The target is a peptidase C39 domain-containing protein from Xanthomonas: MRPLGMPPFHAGTSNDCGLHTIAALTGLAEADVVNGLGLTPDNIQYISQHGMTPDQFTWAITKFENSNVRHQRGSPQDLANALHELPNYEKIAIGMERHSGIGHLVAGMRQGEKLVIWDRQVNHVTEVKTREELLNYFNSHNVSSVQTWSRQ

The starting design is a 92-residue minibinder: DDEEELEVDVDLSPDEFLDKLSKLLEKRYGVLRFEDSIYVMLPDMDLVGMELEDGILIEYYQGNNPNGPVDAEVKEKFRRDLREIVEEIRNQ

Predicted starting complex, target first:
């Protein structure tokens, strides 16, 4: 099974999981994501050093969706329930806030009974079928809160 | 909170003004256009949302960290660019 035509992992050097997540959701190369957002070299340098905040990421993903984006935040338990009920073939951005620091962004897509989670930054795919498996995934990443961005 | 205003005083509909403004801003910044608003990503990743109300452009600034203020030099430069662009639109 393959995520949505995602390109091979390239050796990255930065905190750019937000750009990688958009690339995963759109199937574009990272350079094409940068160009589509109109990001300046200063913006790229900032992202590589600091990552993207939820508001910055909301700006970015909204530009690609060209429509309203539903942004939610909650406990891992509450968002695991919502993600378990994601309609077939729906895509979603998943933000994982950690107890210890800056969070991490990954892409998700429902494929039948499983949710495919693609961490494009490190080119790792995790498939989860149950709410418990998704909670274990969050626990393995020391997640304190979960955020989602989905098409409205 | 961190808000500014700019009188734009142009003989254009709101949609026409915002359309021209977004296109000129896109030459310098990443821009997101909604029906009634424009959001701009500044060089230091500060965000500014803009709405037009009764000939006044209202600017809402948001710092690049949840707890950090907008960088004053970046804000000042953006406002200078904004004034130049509004003047350019007025002269069309």
């Amino acid at each position: 099974m393959r995520p949505l035509g995602m390109p091979p992992f390239h050796a990255g050097t930065s905190n750019d999981c937000g750009l990688h997540t958009i690339a995963a959701l759109t199937g574009l190369a990272e350079a094409d994501v940068v160009n589509g957002l109109g990001l300046t070299p200063d913006n790229i340098q900032y992202i590589s050093q600091h990552g993207m905040t939820p508001d910055q990421f909301t700006w970015a993903i909204t530009k690609f969706e060209n429509s309203n984006v539903r942004h939610q935040r909650g406990s891992p338990q509450d968002l695991a329930n919502a993600l378990h009920e994601l309609p077939n073939y729906e895509k979603i951005a998943i933000g994982m806030e950690r107890h210890s620091g800056i969070g991490h962004l990954v892409a998700g897509m429902r494929q039948g009974e499983k949710l495919v989670i693609w961490d494009r930054q490190v080119n790792h795919v995790t498939e989860v079928k149950t709410r418990e498996e998704l909670l274990n995934y969050f626990n393995s990443h020391n997640v304190s809160s979960v955020q989602t961005w989905s098409r409205q | 909170d961190d808000e500014e205003e700019l009188e734009v005083d142009v003989d254009l509909s709101p949609d026409e003004f915002l359309d021209k403004l977004s296109k000129l801003l896109e030459k310098r910044y990443g821009v997101l256009r909604f029906e009634d608003s424009i959001y701009v990503m500044l060089p230091d990743m500060d965000l500014v949302g803009m709405e037009l109300e009764d000939g006044i452009l209202i600017e809402y600034y948001q710092g690049n960290n949840p707890n950090g203020p907008v960088d004053a030099e970046v804000k000042e430069k953006f406002r200078r660019d904004l004034r130049e662009i509004v003047e350019e639109i007025r002269n069309q």

The site is largely helical and includes the target's N43, Y46, I47, D55, Q56, W59, T62 and K63, a mix of aromatic, aliphatic and polar side chains. The binder meets it with strands and loops. All structures and binding outcomes here are computed, not measured. Each trial changes the best binder so far, called the template.

Problem: Binder G30 makes a backbone hydrogen bond with target G38, and binder V40 grazes target W59. What do G30->K and V40->Y do?

Solution: They are predicted to weaken binding. The variant has no reliable placement, so contacts cannot say which larger side chain is responsible.

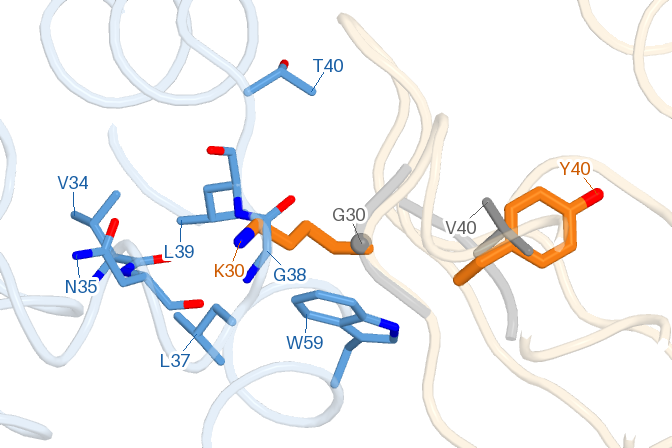
G30->K and V40->Y overlaid on the template's pose near target G38 and W59, with old side chains gray, new ones orange and target residues blue. Here and below, any dashes link polar atoms that lie close in one sampled model; the text follows the consensus of the predictions, so the two can differ.

Problem: Binder M41 rests against target Q56 and W59, while P66, in a binder loop, has no stable contact. How do M41->L and P66->G fare?

Solution: The pair is computed to be favorable and enters the template. L41 lies against target N43 and W59, while binder P43 and D44 gain packing against target D42 and Y46, respectively. Either the repacking or a more flexible loop could be responsible.

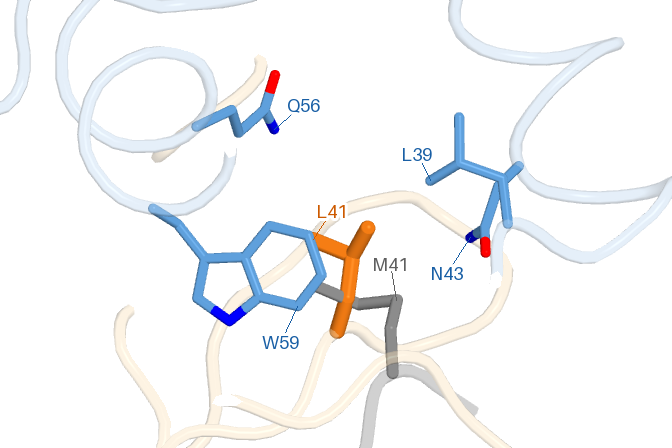
M41->L beside target N43, Q56 and W59.

Problem: The binder's helical R28 brushes target T40, and its strand residue L32 nestles against target W59, T62 and K63. What about R28->A with L32->K?

Solution: This design is much less likely to bind, by the model, and its pose is uncertain. Lysine plausibly puts a charge into nonpolar packing, close to the target's positive K63.

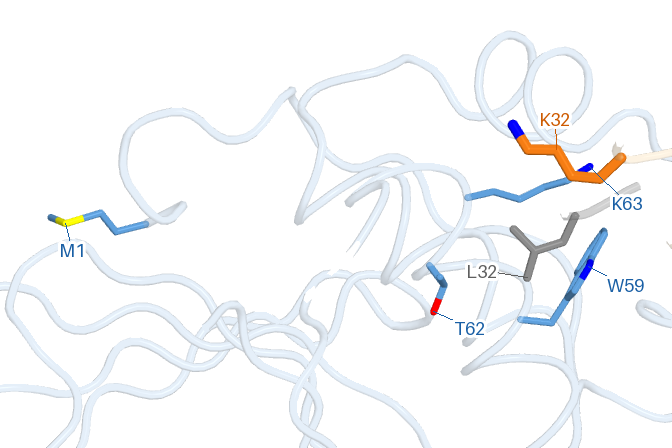
L32->K among target W59, T62 and K63.

Problem: Binder M45 touches target N43, Y46, I47 and Q56, and shares a backbone hydrogen bond with the last. What if M45->F accompanies R28->W, near target T40?

Solution: Predicted binding is far weaker, with no dependable pose. A rigid ring may not fit where methionine bends, though the tryptophan could also contribute.

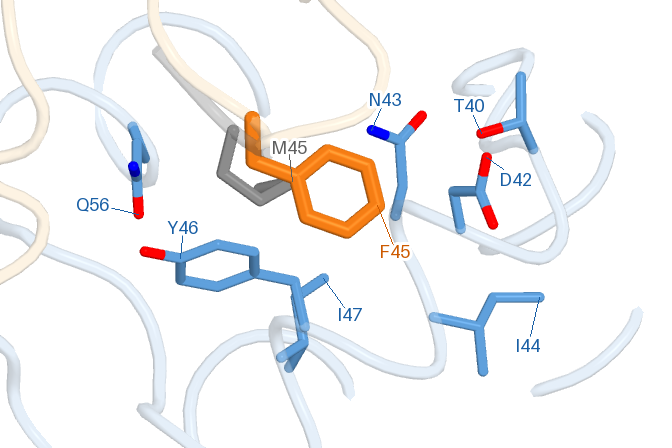
M45->F overlaid on the template's pose near target N43, Y46, I47 and Q56.

Problem: What does M45->Q do alone, in that same patch around target Y46 and I47?

Solution: It is predicted to be strongly deleterious, and no clear complex emerges. Glutamine has similar reach but a polar tip, suggesting that methionine's hydrophobic character matters here.

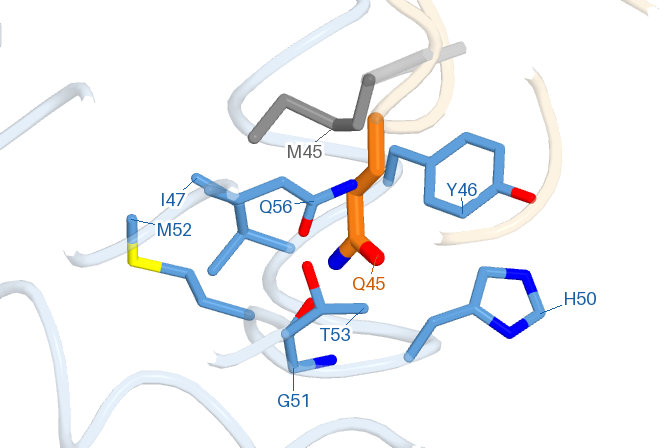
M45->Q overlaid on the template's pose near target Y46, I47 and Q56.

Problem: Binder L42 has a backbone hydrogen bond with target N43, whereas binder Y61 has no lasting contact. What follows from L42->R and Y61->M?

Solution: They are computed to be highly unfavorable, leaving the placement unresolved. Contacts don't explain this, but both strand residues might support the binder's fold.

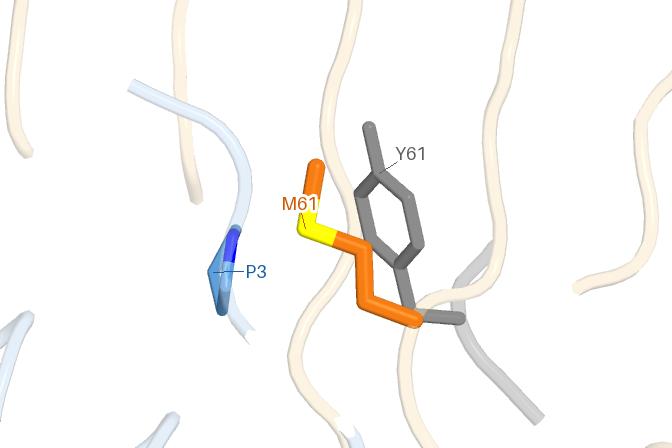
Y61->M near target P3.

Problem: Binder V31 forms a backbone hydrogen bond with target K63. How does V31->A fare alongside M45->I, beside target Y46 and I47?

Solution: The variant is predicted to bind far more weakly and has no trustworthy pose. Isoleucine is hydrophobic but branches near the backbone, so shape may matter too, although the alanine could share the blame.

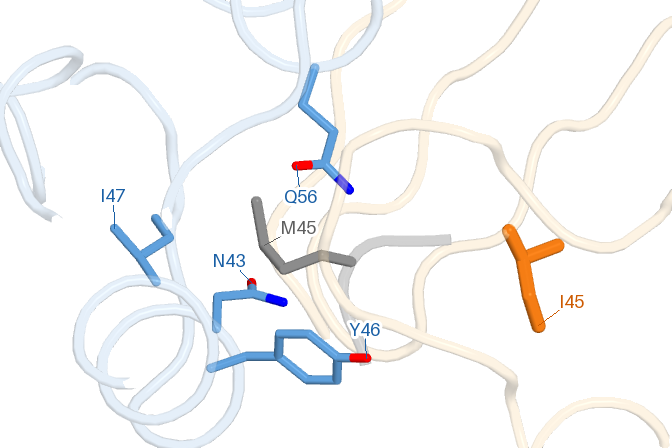
M45->I overlaid on the template's pose near target N43, Y46, I47 and Q56.

Problem: The binder's strand residue L47 leans on target D55 and W59. What does L47->F bring?

Solution: Binding is predicted to weaken. The pose is uncertain, but the ring may be too bulky for the space leucine occupies.

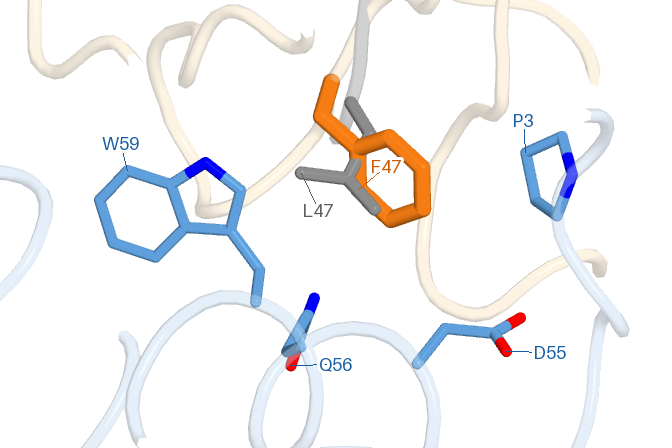
L47->F beside target D55, Q56 and W59.

Problem: In the current template, the binder's loop residue G30 only skims target L37, G38 and W59. What happens with G30->A?

Solution: The change is predicted to be beneficial and is kept. A30 settles against target L39 and W59, and binder F34 gains contact with target S67 and N68. The added methyl group probably fills a small hydrophobic gap and may steady the loop.

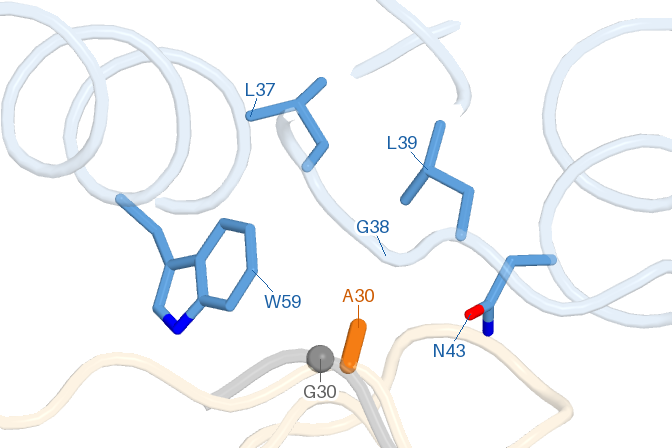
G30->A near target G38, L39 and W59.

Problem: Binder Y29 lightly contacts target G38 and T40, and binder L32 still meets target W59, T62 and K63. What of Y29->S plus L32->R?

Solution: Together they are predicted to weaken binding sharply, with no settled pose. As with lysine, a positive charge beside target K63 is a plausible cause.

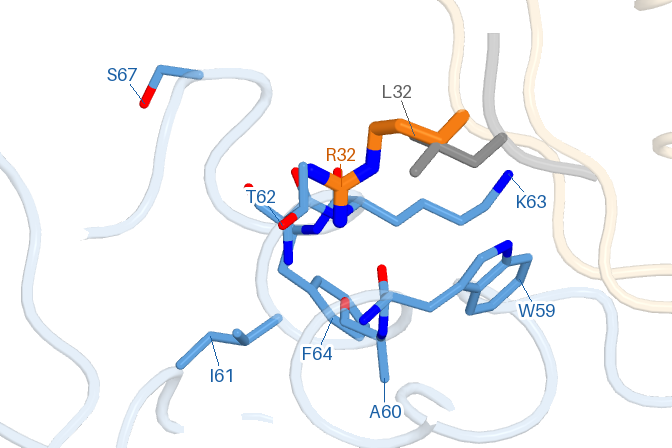
L32->R overlaid on the template's pose near target W59, T62 and K63.

Problem: Binder L41 now rests on target W59, while D46, on the next binder strand, has no consistent contact. What do L41->M and D46->S yield?

Solution: This design is predicted to bind much more tightly and becomes the template. The pose shifts, and M41 reaches target Q56 as well as W59. Binder Q62 packs and hydrogen bonds with target D55, binder N64 hydrogen bonds to target Y46, and binder N65 leaves target T53.

Methionine was removed in an earlier favorable pair, so its return may not be the whole story. Dropping a negative charge could ease the approach to target D55, but neither change is tested alone.

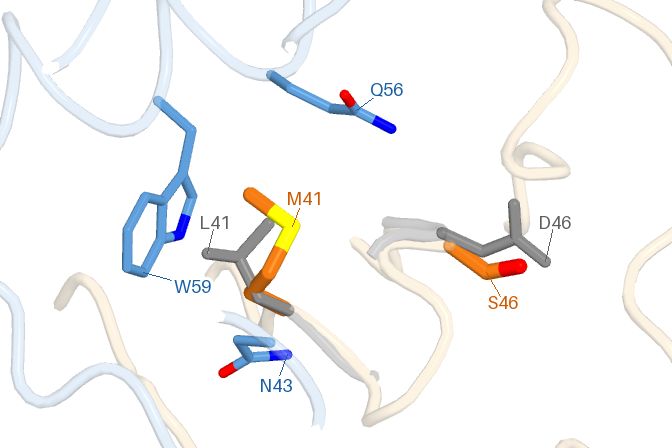
L41->M and D46->S near target N43, Q56 and W59, with the old binder overlaid on the new pose.

Problem: Binder L32 spans target W59, T62 and K63. How does its isomer compare, in L32->I?

Solution: It is computed to be very unfavorable. I32 keeps target W59 and K63 but loses T62, and the hydrogen bonds of binder E35, Y39 and N64 disappear. Moving the branch point seems to disturb the fit well beyond this residue.

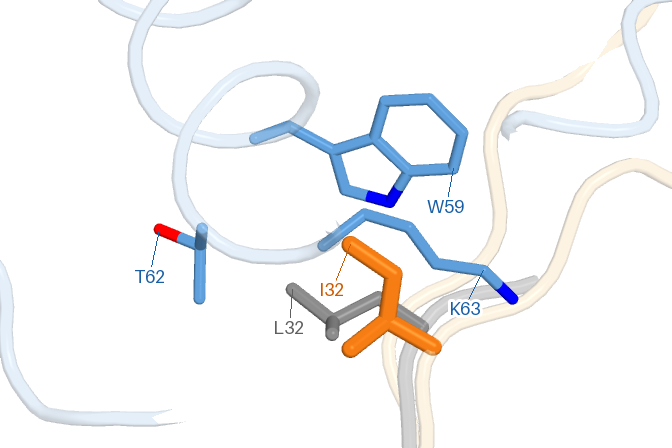
L32->I against target W59, T62 and K63.

Problem: Binder Y39 touches target M1 and has a backbone hydrogen bond with target W59. Binder N64 packs and hydrogen bonds with target Y46. What do Y39->V and N64->D do?

Solution: Binding becomes far less likely, by the model. V39 keeps its backbone bond and packs against target W59, and D64 hydrogen bonds to target Y46 and Q56. However, the pose shifts, and binder F34 and E35 lose their hold on the target's S67 and N68 loop. Those losses may outweigh the local gains.

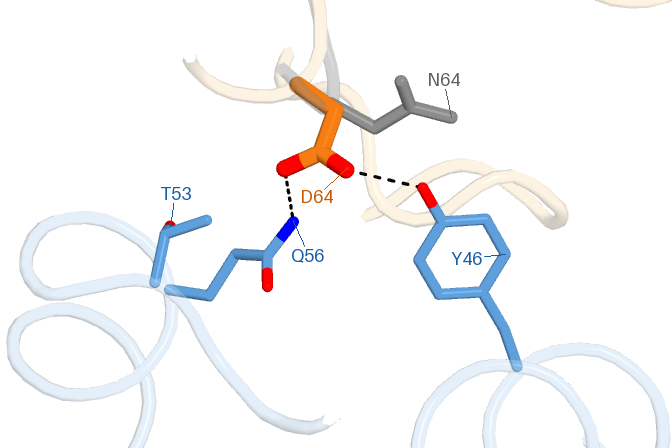
N64->D near target Y46, T53 and Q56.

Problem: Binder E35 hydrogen bonds to target N68, and binder Q62 lies against target P3 and D55, hydrogen bonding to the latter. What about E35->S with Q62->E?

Solution: The pair is predicted to be severely deleterious. S35 makes no stable contact, and binder F34 leaves target S67 and N68. E62 stays beside target D55 without the hydrogen bond, and the two negative charges probably repel.

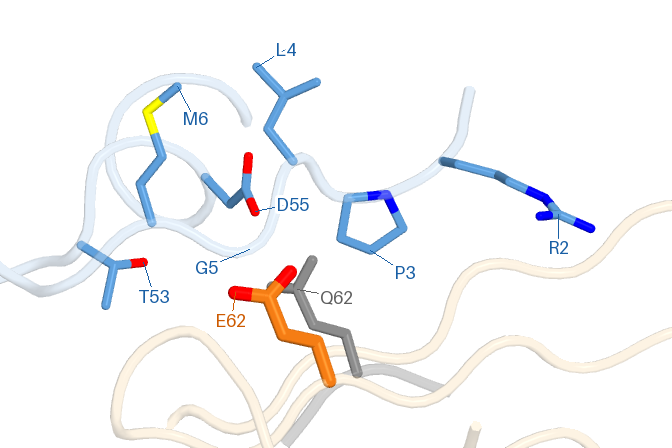
Q62->E beside target P3 and D55.

Problem: Binder D44 grazes target Y46, while binder L32 sits against target W59, T62 and K63. How do L32->M and D44->L fare?

Solution: Much weaker binding is predicted, without a reliable pose. Methionine may lack the shape that leucine supplies, or the newly hydrophobic loop residue may be poorly accommodated.

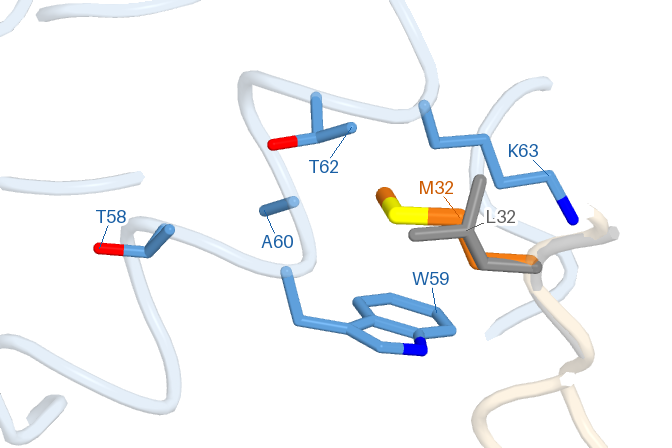
L32->M overlaid on the template's pose near target W59, T62 and K63.

Problem: Binder Y39 contacts target M1 and W59, and binder Q62 hydrogen bonds to target D55. What if Y39->F is paired with Q62->E?

Solution: The result is computed to be strongly unfavorable, with the placement in doubt. Repulsion from target D55 is again plausible, though losing the tyrosine hydroxyl could also matter.

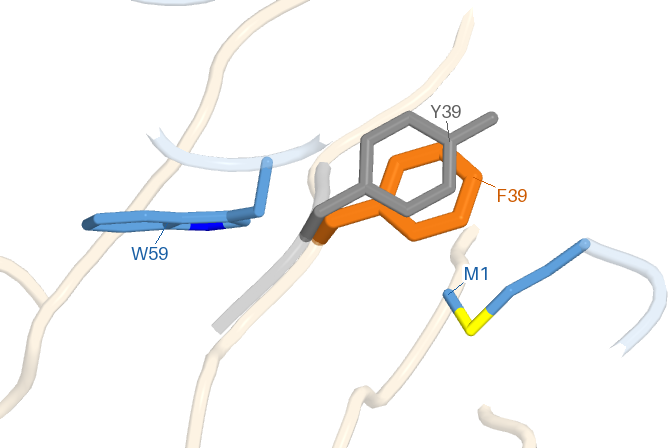
Y39->F overlaid on the template's pose near target M1 and W59.

Problem: Binder Y29 brushes target T40. Binder P43 rests on target D42 and has a backbone hydrogen bond with target N43. What comes of Y29->R and P43->F?

Solution: These loop changes are predicted to weaken binding greatly, and no convincing complex forms. Proline may hold the backbone in position for target N43, but its role is not isolated.

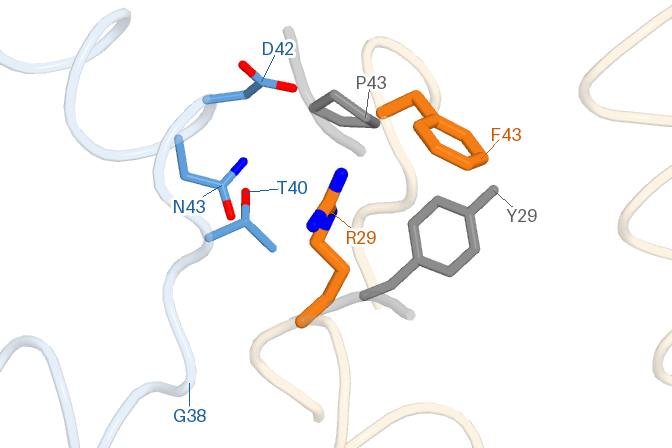
P43->F and Y29->R overlaid on the template's pose near target T40, D42 and N43.

Problem: Binder M41 lies across target Q56 and W59. What does M41->A do?

Solution: The variant is predicted to bind more weakly. A41 retains target W59 but not Q56, and binder E35 loses its bond to target N68. Binder D44 and Y61 gain packing against target Y46 and P3, respectively, apparently too little to offset the shorter side chain.

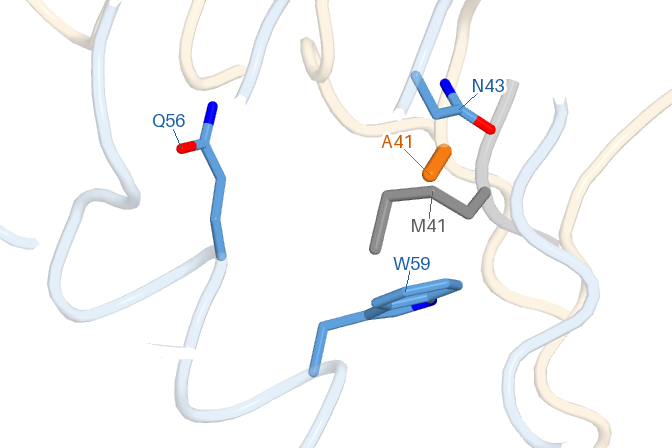
M41->A near target N43, Q56 and W59.

The best design carries G30->A, D46->S and P66->G, with M41 restored, and is predicted to bind much more tightly than the start, through a confidently modelled interface: DDEEELEVDVDLSPDEFLDKLSKLLEKRYAVLRFEDSIYVMLPDMSLVGMELEDGILIEYYQGNNGNGPVDAEVKEKFRRDLREIVEEIRNQ

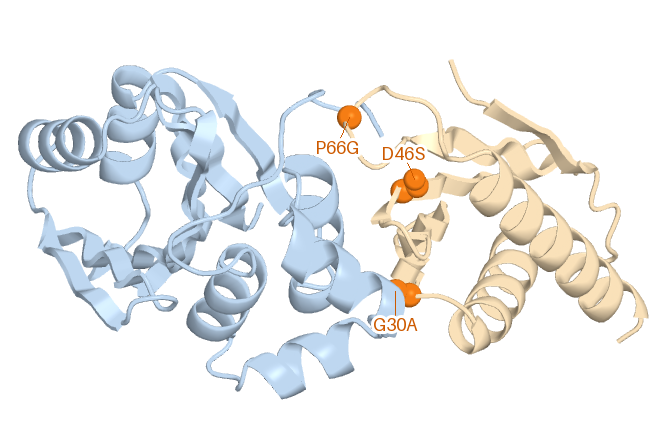
The final complex, with the target pale blue, the binder pale orange and side chains that differ from the start as orange spheres.

The predictions favor a closely fitted hydrophobic surface around target W59. On the binder, that means alanine at 30, leucine at 32 and 47, and a side chain longer than alanine at 41, where the best design has methionine. They also favor a flexible, nonpolar methionine at 45, against target Y46 and I47.

Around this core, they favor neutral amides at binder 62 and 64 for target D55 and Y46, with binder F34 and E35 holding the target loop at N68. Backbone hydrogen bonds at binder 31, 39, 42, 43 and 45 complete the interface.

Single changes argue against isoleucine at binder 32, alanine at 41, a polar tip at 45 and a ring at 47. Paired changes suggest, less firmly, avoiding positive charge near target K63 and negative charge near target D55.